# Nanobody variants against a GntR family regulator

The target was a GntR family transcriptional regulator from Anaerococcus.

Target sequence: MFLEIDFKSDLPIYEQIRRGIIIGLANGQINPGDKLPSVREMAENIGINLHTVNKAYKLLEADGVLTMDRRYGSLISEEKNAMKDFDADKISGELDYLLAICKLKGLKKEDFINHINKKWENKND

Starting nanobody, numbered sequentially along the chain: QLQLVESGGGLVQAGGSMRLSCAASRNIINFLIGWHRQAPGKQRELVAKISRGSDDYADSVKGRFTISRDNTKNTVYLQMNSLKVEDTAVYYCAALIGILDPLYWGQGTQVTVSS

Predicted complex (target, then binder):
């Protein structure tokens, strides 16, 4: 799984890490039981502050995506636990915003639905 | 497997410039590529890194060093300007291919800045 980090983005690096791991799990690029690098190893590999990685890992743990264990390390959780408590109203709100942008840009509903179908079945490279 | 070969090091006078090259054995557009250096008696430190759409620098080299990439040649460059004696080190190219993978390292190239 490739991890793209934009060091110049307004999106904080810890959120980019968090989103990248969630997407990787959803697309099958990361699997339940996979071991992530330690916080120190990940910070060294990316070249970022250790506290930034720790924040991302703690958010992933709260999301039910990661289990941090001193004995076993940082393990990807079972899919049934991932995002279990995520607020469904937030999904609806994000979709409303995305659809508004698409309508104002003149995108056809049919093309948008086709893109959704394609992305739902595809793994992220 | 990924191979990284650094070149372009050598002796340079303080205030001078030098460009290092890191040639990769395959396409690197999606990798995080970094230049690290290790001065005698010091730990290895990251000095510059480049992803697909952005770059970043250590404070000690900001404004003097520029990292760039030529994807048609699978090569990453480090342009080093206004060199100081303190920049003397072995410079290593490193790549992060995947989030679960370790860093892949080149063999290093010596840069010596004389006063």
């Amino acid at each position: 799984m490739f991890l793209e980090i934009d060091f110049k983005s307004d999106l904080p690096i810890y959120e980019q890490i968090r989103r990248g791991i969630i997407i990787g799990l959803a697309n099958g690029q990361i699997n339940p039981g996979d071991k992530l690098p330690s916080v120190r190893e990940m910070a060294e590999n990316i070249g970022i502050n250790l506290h930034t990685v720790n924040k991302a890992y703690k958010l992933l743990e709260a999301d039910g995506v990661l289990t941090m264990d001193r004995r076993y390390g940082s393990l990807i959780s079972e899919e049934k636990n991932a995002m279990k408590d995520f607020d469904a109203d937030k999904i609806s709100g994000e979709l409303d915003y995305l659809l508004a942008i698409c309508k104002l840009k003149g995108l056809k509903k049919e093309d948008f639905i086709n893109h959704i179908n394609k992305k739902w079945e595809n793994k992220n490279d | 497997q990924l191979q990284l070969v650094e070149s372009g090091g050598g002796l340079v006078q303080a205030g001078g410039s030098m460009r290092l090259s890191c040639a990769a054995s395959r396409n690197i557009i999606n990798f995080l590529i970094g230049w690290h250096r290790q001065a005698p008696g010091k730990q290895r430190e990251l000095v510059a890194k480049i992803s697909r759409g952005s770059d970043d620098y250590a404070d000690s080299v900001k404004g003097r060093f520029t990292i760039s990439r030529d994807n048609t040649k699978n090569t990453v460059y480090l342009q080093m300007n206004s060199l100081k004696v303190e920049d003397t080190a072995v410079y290593y190219c490193a790549a992060l291919i995947g989030i679960l993978d370790p860093l892949y390292w080149g063999q290093g190239t010596q840069v010596t800045v004389s006063s």

Every structure and binding outcome here was computed, and nothing was measured in the laboratory.

1. The first trial made two changes in the nanobody's CDR1, N30I and L32I. N30 had rested against target F2, and L32 against target F7 and I46. The variant underperformed the starting design in silico by a wide margin. It could not be placed reliably on the target, and the effects of losing a polar amide and reshaping a hydrophobic side chain could not be separated.

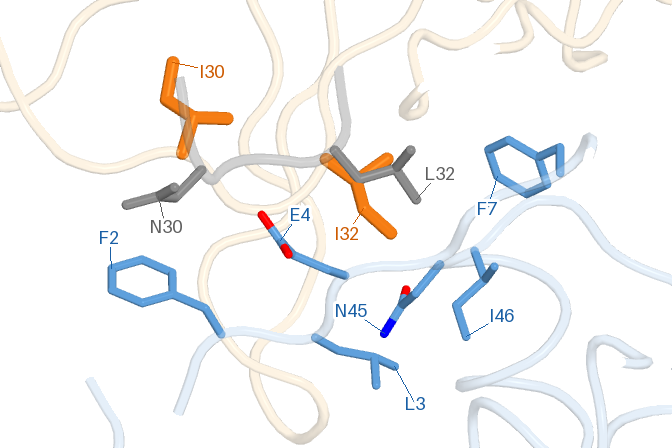
N30I and L32I are overlaid on the earlier pose, with old side chains in gray, new ones in orange and target residues, including F2, F7 and I46, in blue. Throughout, dashed lines are the polar contacts of just the one model drawn; the discussion ignores those that don't recur across predictions.

2. S51L in CDR2 was paired with L96V in CDR3. S51 had formed a hydrogen bond to the backbone of target I5, while L96 lay against N45 in a target helix. In silico, the pair greatly underperformed the starting design. No dependable complex was predicted. Leucine cannot make serine's side-chain hydrogen bond and valine has less reach than leucine, so either change may have been costly.

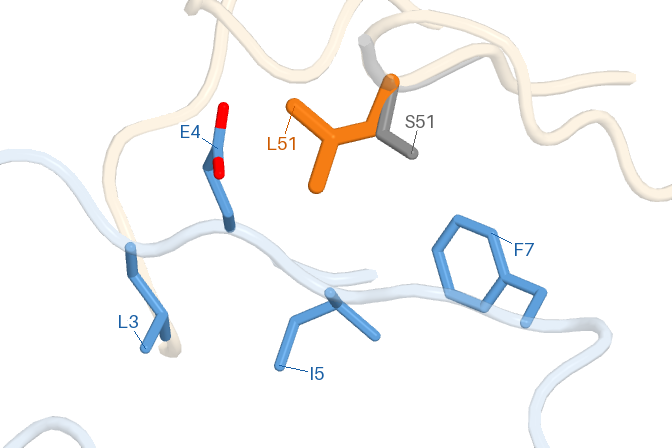
S51L is superimposed on the earlier pose beside target L3, E4, I5 and F7.

3. This trial combined S54T, L96Y and D101S. S54 had touched target D6 and K8 and hydrogen-bonded to the backbone of F7. L96 had contacted target N45, which D101 only grazed. The variant underperformed heavily in silico, leaving the starting design as the best design so far. Its binding mode was uncertain. Added bulk at binder position 54 or 96 was a possible cause, though no change was isolated.

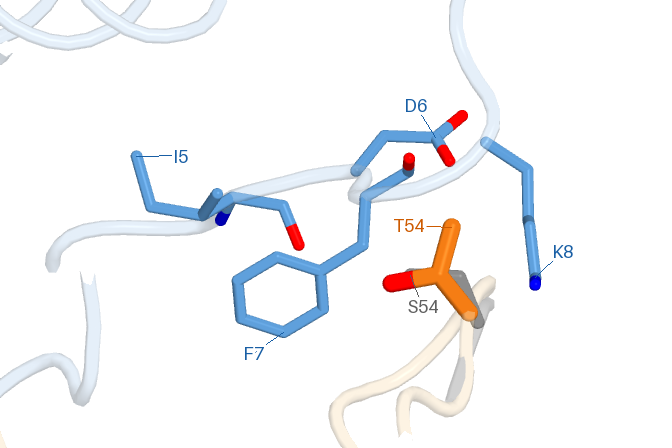
S54T is laid onto the earlier pose near target I5, D6, F7 and K8.

4. G53S added a small polar side chain at a CDR2 position that had no consistent contact with the target. It outperformed the starting design in silico and was carried forward. S53 hydrogen-bonded to target E4 through both its backbone and its side chain. Binder S51 and the backbone of R52 also gained bonds to E4, and S54 gained one to the backbone of target I5. This richer polar network probably outweighed the packing lost between R52 and target E4 and between S54 and target K8.

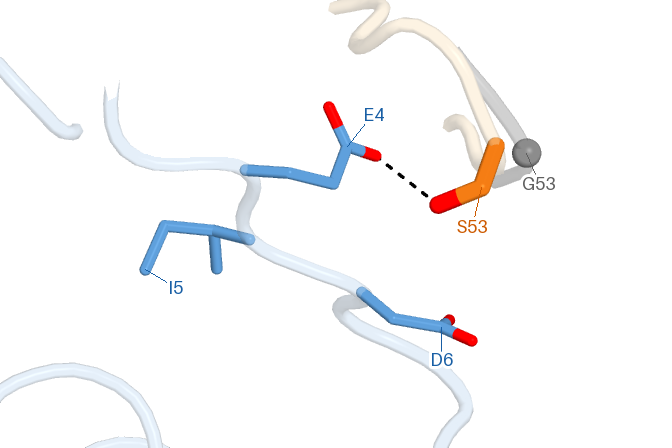
G53S is shown with target E4, I5 and D6.

5. N30V replaced the CDR1 asparagine that lay against target F2. This single change severely underperformed the best design so far in silico. The prediction gave no trustworthy pose. Although a hydrophobic group might seem to suit a phenylalanine neighbor, asparagine's polarity or backbone preferences may have been needed to shape CDR1. The result also made N30I a plausible cause of the loss in trial 1.

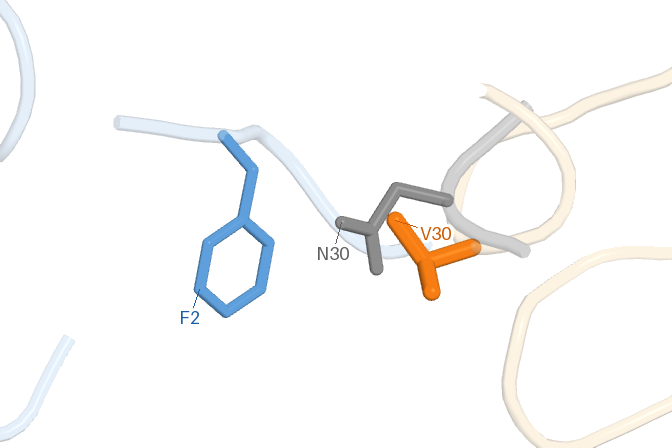
N30V appears next to target F2.

6. S54E changed the serine that hydrogen-bonded to the backbone of target I5 and F7 and rested against D6. The variant underperformed sharply in silico and was dropped. No clear binding arrangement emerged. Glutamate is longer than serine and lacks its hydroxyl donor, so it probably fitted poorly so close to the target backbone, and its charge may have been repelled by target D6.

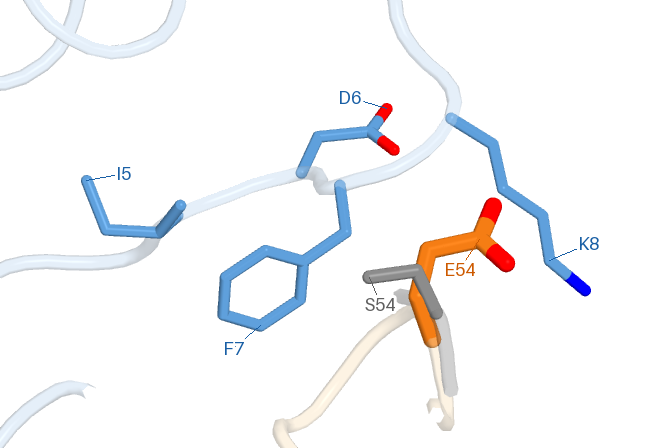
S54E is drawn among target I5, D6, F7 and K8.

7. In K49L, the residue replaced had contacted target F7 and donated a hydrogen bond to the backbone of target G47. The leucine variant underperformed the best design so far by a large margin in silico. Its position on the target was unresolved. Lysine offers a long hydrocarbon stem with an amine at its tip, and leucine likely lacked both the reach and the donor needed here.

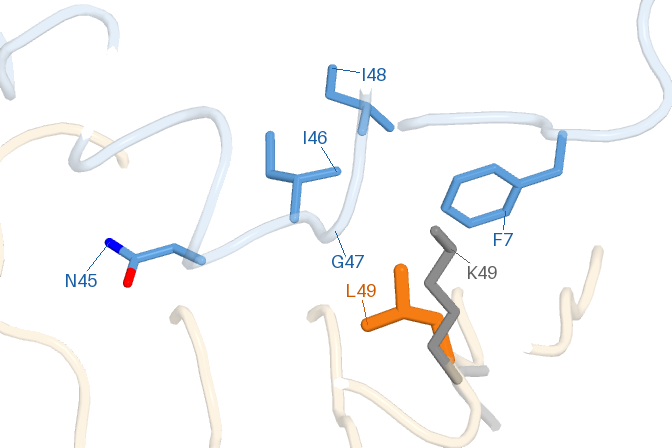
K49L is shown near target F7, N45, I46 and G47.

8. F31A, L32I and I97V were made together. F31 and I97 had only brushed target F2 in the best design so far, while L32 lay against target F7 and I46. The combination outperformed that design in silico, and all three changes were kept alongside G53S. A31 had no regular contact, I32 packed against target I5, and V97 lightly touched target M1 and F2. Binder K49 also gained packing against target G47, as did L96 against target I46. Trimming and reshaping these side chains may have let the nanobody sit closer, but no single change could be credited.

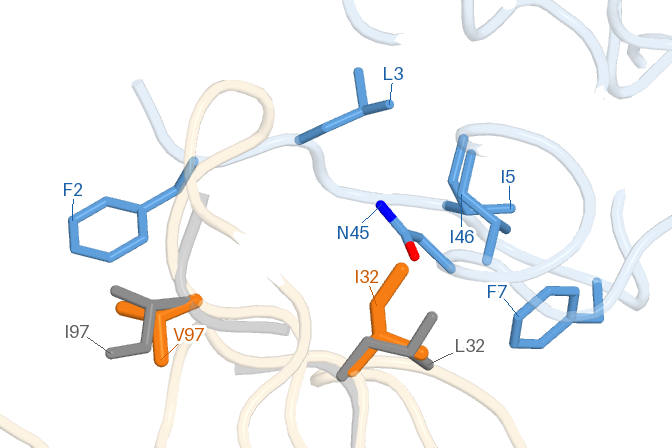
L32I and I97V are displayed with target F2, I5, F7 and I46.

9. L100G removed the CDR3 side chain that sat against target I30, D34 and L36. In silico, it underperformed the new best design so far by a long way. The complex could not be modelled with confidence. Glycine probably left a largely hydrophobic patch uncovered, and it may also have made the loop too flexible.

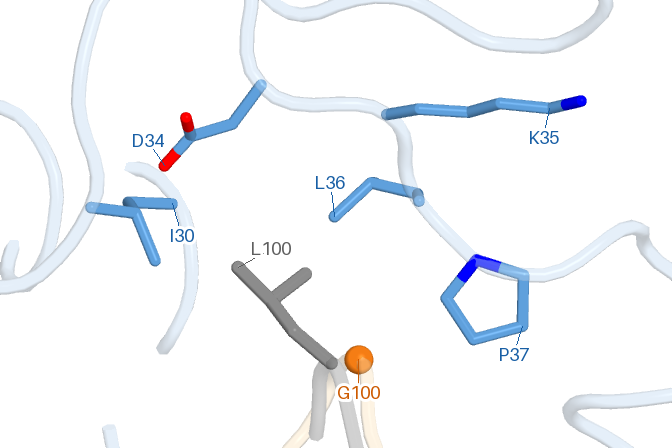
L100G is overlaid on the earlier pose by target I30, D34 and L36.

10. N30M, D55Q and L100W altered one position in each CDR. N30 had contacted target F2, D55 had grazed target F7 and K8, and L100 had covered target I30, D34 and L36. Together they greatly underperformed in silico, and none was kept. There was no reliable pose to explain the loss. Another hydrophobic replacement for binder N30 was suspect after trial 5, though tryptophan's bulk or the lost negative charge could also have mattered.

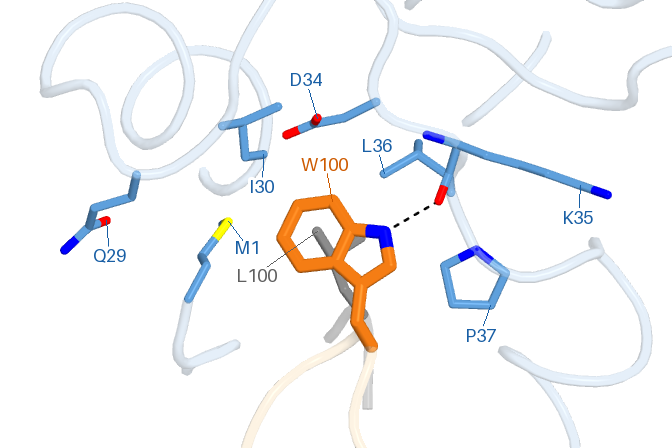
L100W is pictured with target I30, D34, K35 and L36.

11. L100M put methionine in place of the leucine facing target I30, D34 and L36. It roughly matched the best design so far in silico, and leucine was retained. M100 kept those contacts and also reached target K35. A flexible hydrophobic side chain of similar size apparently served the same purpose, with no evident benefit from the extra contact.

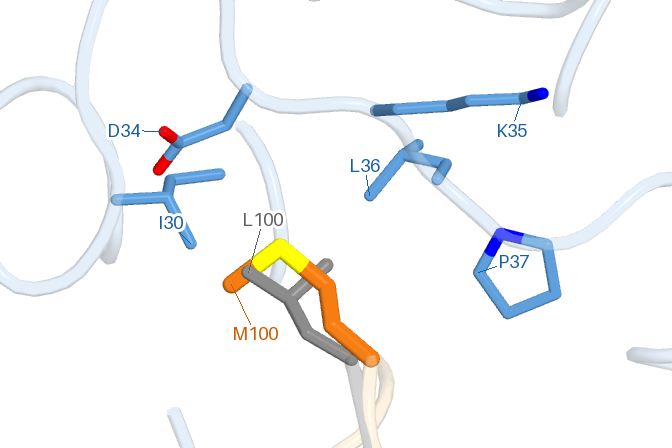
L100M is shown beside target I30, D34, K35 and L36.

12. I99Y changed a CDR3 residue that had nestled among target M1, L3, I21 and M42 and shared a backbone-to-backbone hydrogen bond with M1. The tyrosine variant underperformed drastically in silico. It had no convincing placement on the target. The large ring and polar hydroxyl were probably a poor match for a hydrophobic pocket that accommodated isoleucine.

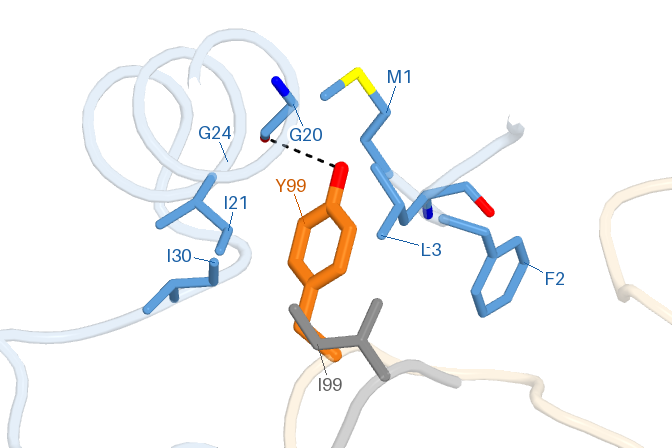
I99Y is drawn with target M1, F2, L3 and I21.

13. This trial introduced N30L, L96Y and G98L. N30 had lain against target F2 and L96 against target N45 and I46, while G98 had made only glancing contact with target M1. The set underperformed the best design so far by a wide margin in silico. Its pose was uncertain. Replacing N30 might have been enough to cause the loss, but the larger side chains could also have crowded CDR3.

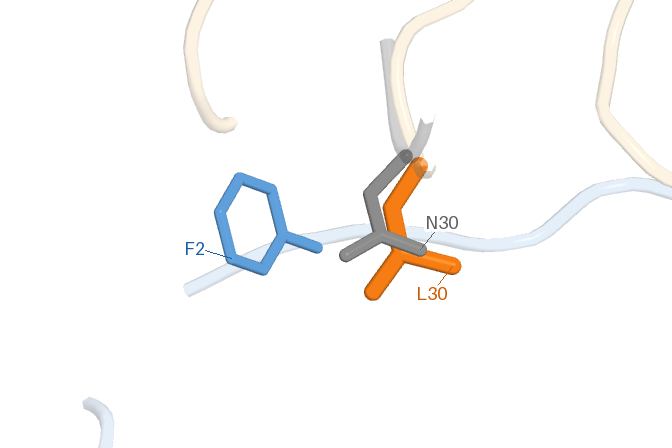
N30L is superimposed on the earlier pose next to target F2.

14. R52K exchanged one positive side chain for another at a position whose backbone hydrogen-bonded to target E4. The variant performed on a par with the best design so far in silico, so arginine stayed. K52 made only slight contact with E4. The tolerance suggested that arginine's guanidinium group contributed little, perhaps because neighboring binder residues already engaged that glutamate.

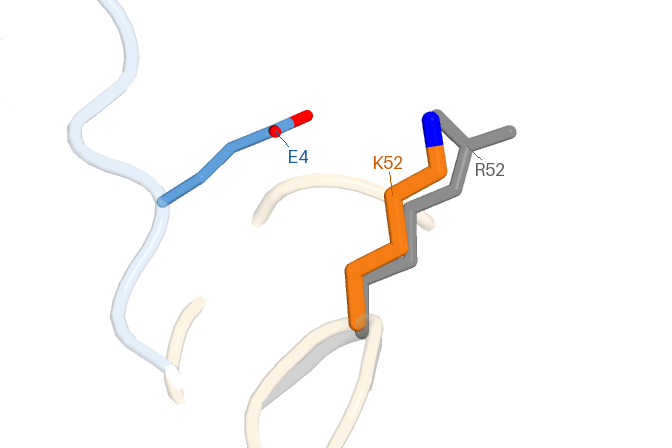
R52K appears alongside target E4.

15. K49M, D56R and L100W came as a group. K49 had touched target F7 and G47 and bonded to the G47 backbone, D56 had rested on target F7, and L100 had contacted target I30, D34 and L36. In silico the group underperformed severely. No credible complex was obtained. Loss of the lysine amine would fit trial 7, but its effect could not be separated from the charge reversal or the larger ring.

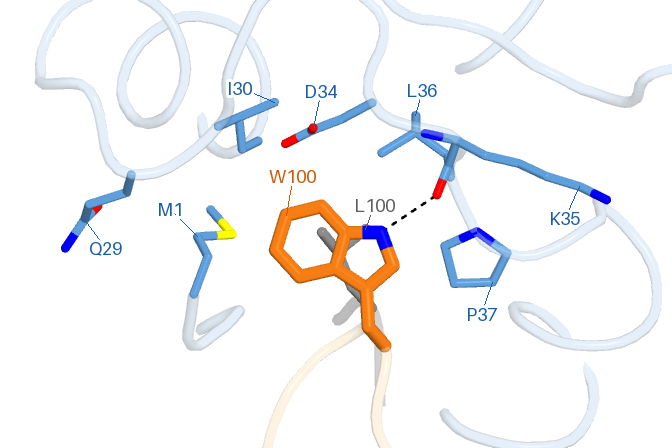
L100W is displayed near target M1, I30, D34 and L36.

16. L103H replaced a leucine near the end of CDR3 that leaned on target N45. It heavily underperformed the best design so far in silico. The nanobody's placement became unreliable. Although the target asparagine is polar, the contact seemed to depend on leucine's nonpolar surface, or else that leucine helped hold CDR3 in shape.

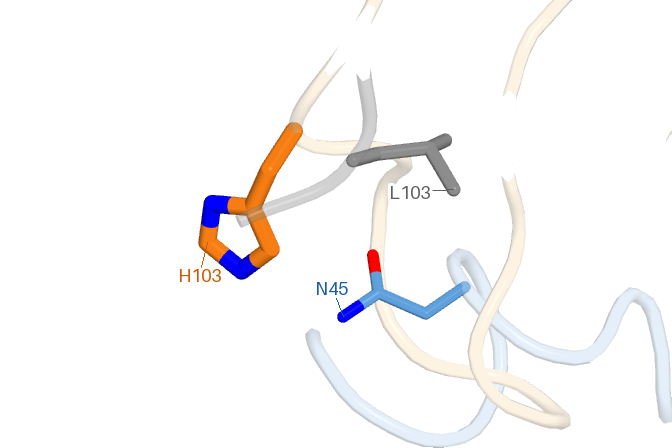
L103H is laid onto the earlier pose beside target N45.

17. S53N was combined with G98N. S53 had hydrogen-bonded to target E4 through its backbone and side chain, and G98 had scarcely touched target M1. The pair outperformed the best design so far in silico, and both changes were carried forward. N53 only brushed E4, but N98 packed against target M1 and hydrogen-bonded to its backbone, and binder I32 gained contact with target F7. A better hold on the target's N-terminus may have more than offset the lost bonds, although neither change was tested alone.

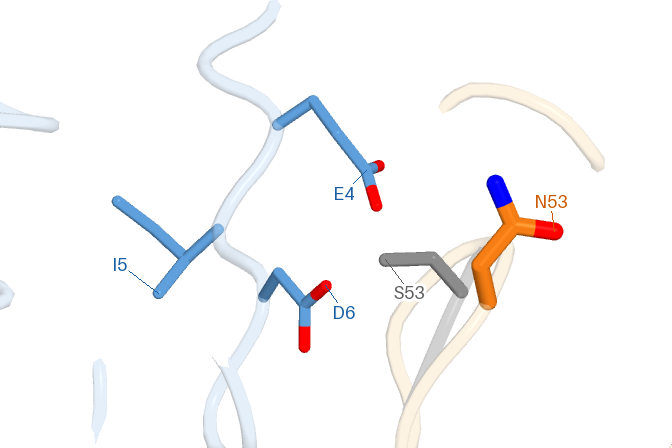
S53N is shown with target E4, I5 and D6.

18. I99L swapped isoleucine for its isomer. In the best design so far, I99 packed against target M1, L3 and M42 and shared a backbone hydrogen bond with M1. The variant underperformed by a large margin in silico and was not kept. L99 still touched those residues and also reached target I21, but the backbone bond was gone. Binder N98 lost its packing against M1, and S51 and R52 lost hydrogen bonds to target E4. Moving the side-chain branch probably shifted CDR3 and, with it, the seating of the nanobody.

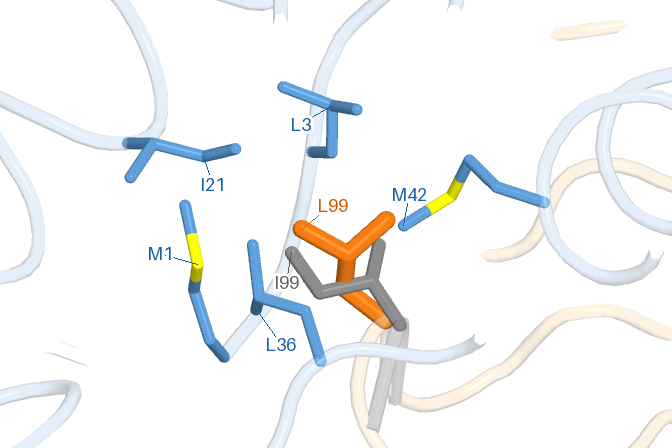
I99L is drawn among target M1, L3, I21 and M42.

The best design overall came from trial 17, and it far outperformed the starting design in silico. It differed from the start by F31A, L32I, G53N, I97V and G98N, and its interface was predicted with confidence.

Final nanobody: QLQLVESGGGLVQAGGSMRLSCAASRNIINAIIGWHRQAPGKQRELVAKISRNSDDYADSVKGRFTISRDNTKNTVYLQMNSLKVEDTAVYYCAALVNILDPLYWGQGTQVTVSS

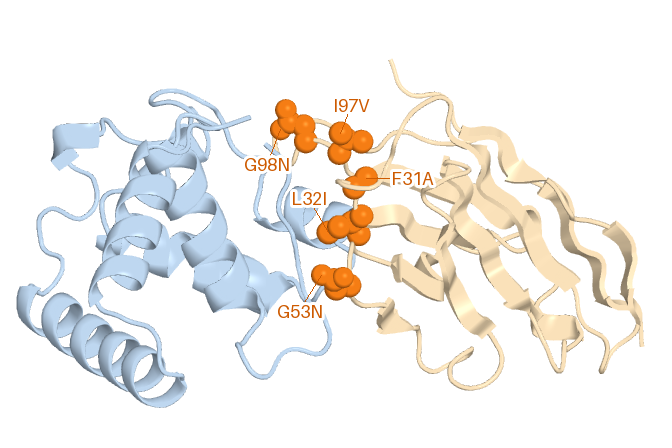
The whole final complex is shown with the target in pale blue, the nanobody in pale orange and the side chains that differ from the start as orange spheres.

The predictions favored a binder that followed the target's N-terminal stretch, M1 to K8, with hydrogen bonds while covering the nearby hydrophobic surfaces. In CDR2, this meant small hydroxyl-bearing side chains at S51 and S54 against the target backbone, and a long donor at K49 reaching target G47. In the final model, binder D55 also formed a salt bridge with target K8, I32 and D56 lay against target F7, and N98 bonded to the backbone of target M1. Asparagine was favored at binder position 30, beside target F2.

In CDR3, the predictions favored aliphatic side chains of a particular size and shape: isoleucine at 99 for the pocket around target L3 and M42, leucine or methionine at 100 for target I30 and L36, and leucines at 96 and 103 against target N45. Binder position 52 tolerated lysine, and small side chains at 31 and 97 were compatible with the best design.

The clearest changes to avoid, each unfavorable alone in the predictions, were N30V, K49L, S54E, I99Y, I99L, L100G and L103H. Evidence against S51L, L96V, L96Y and L100W was weaker, because they appeared only alongside other changes.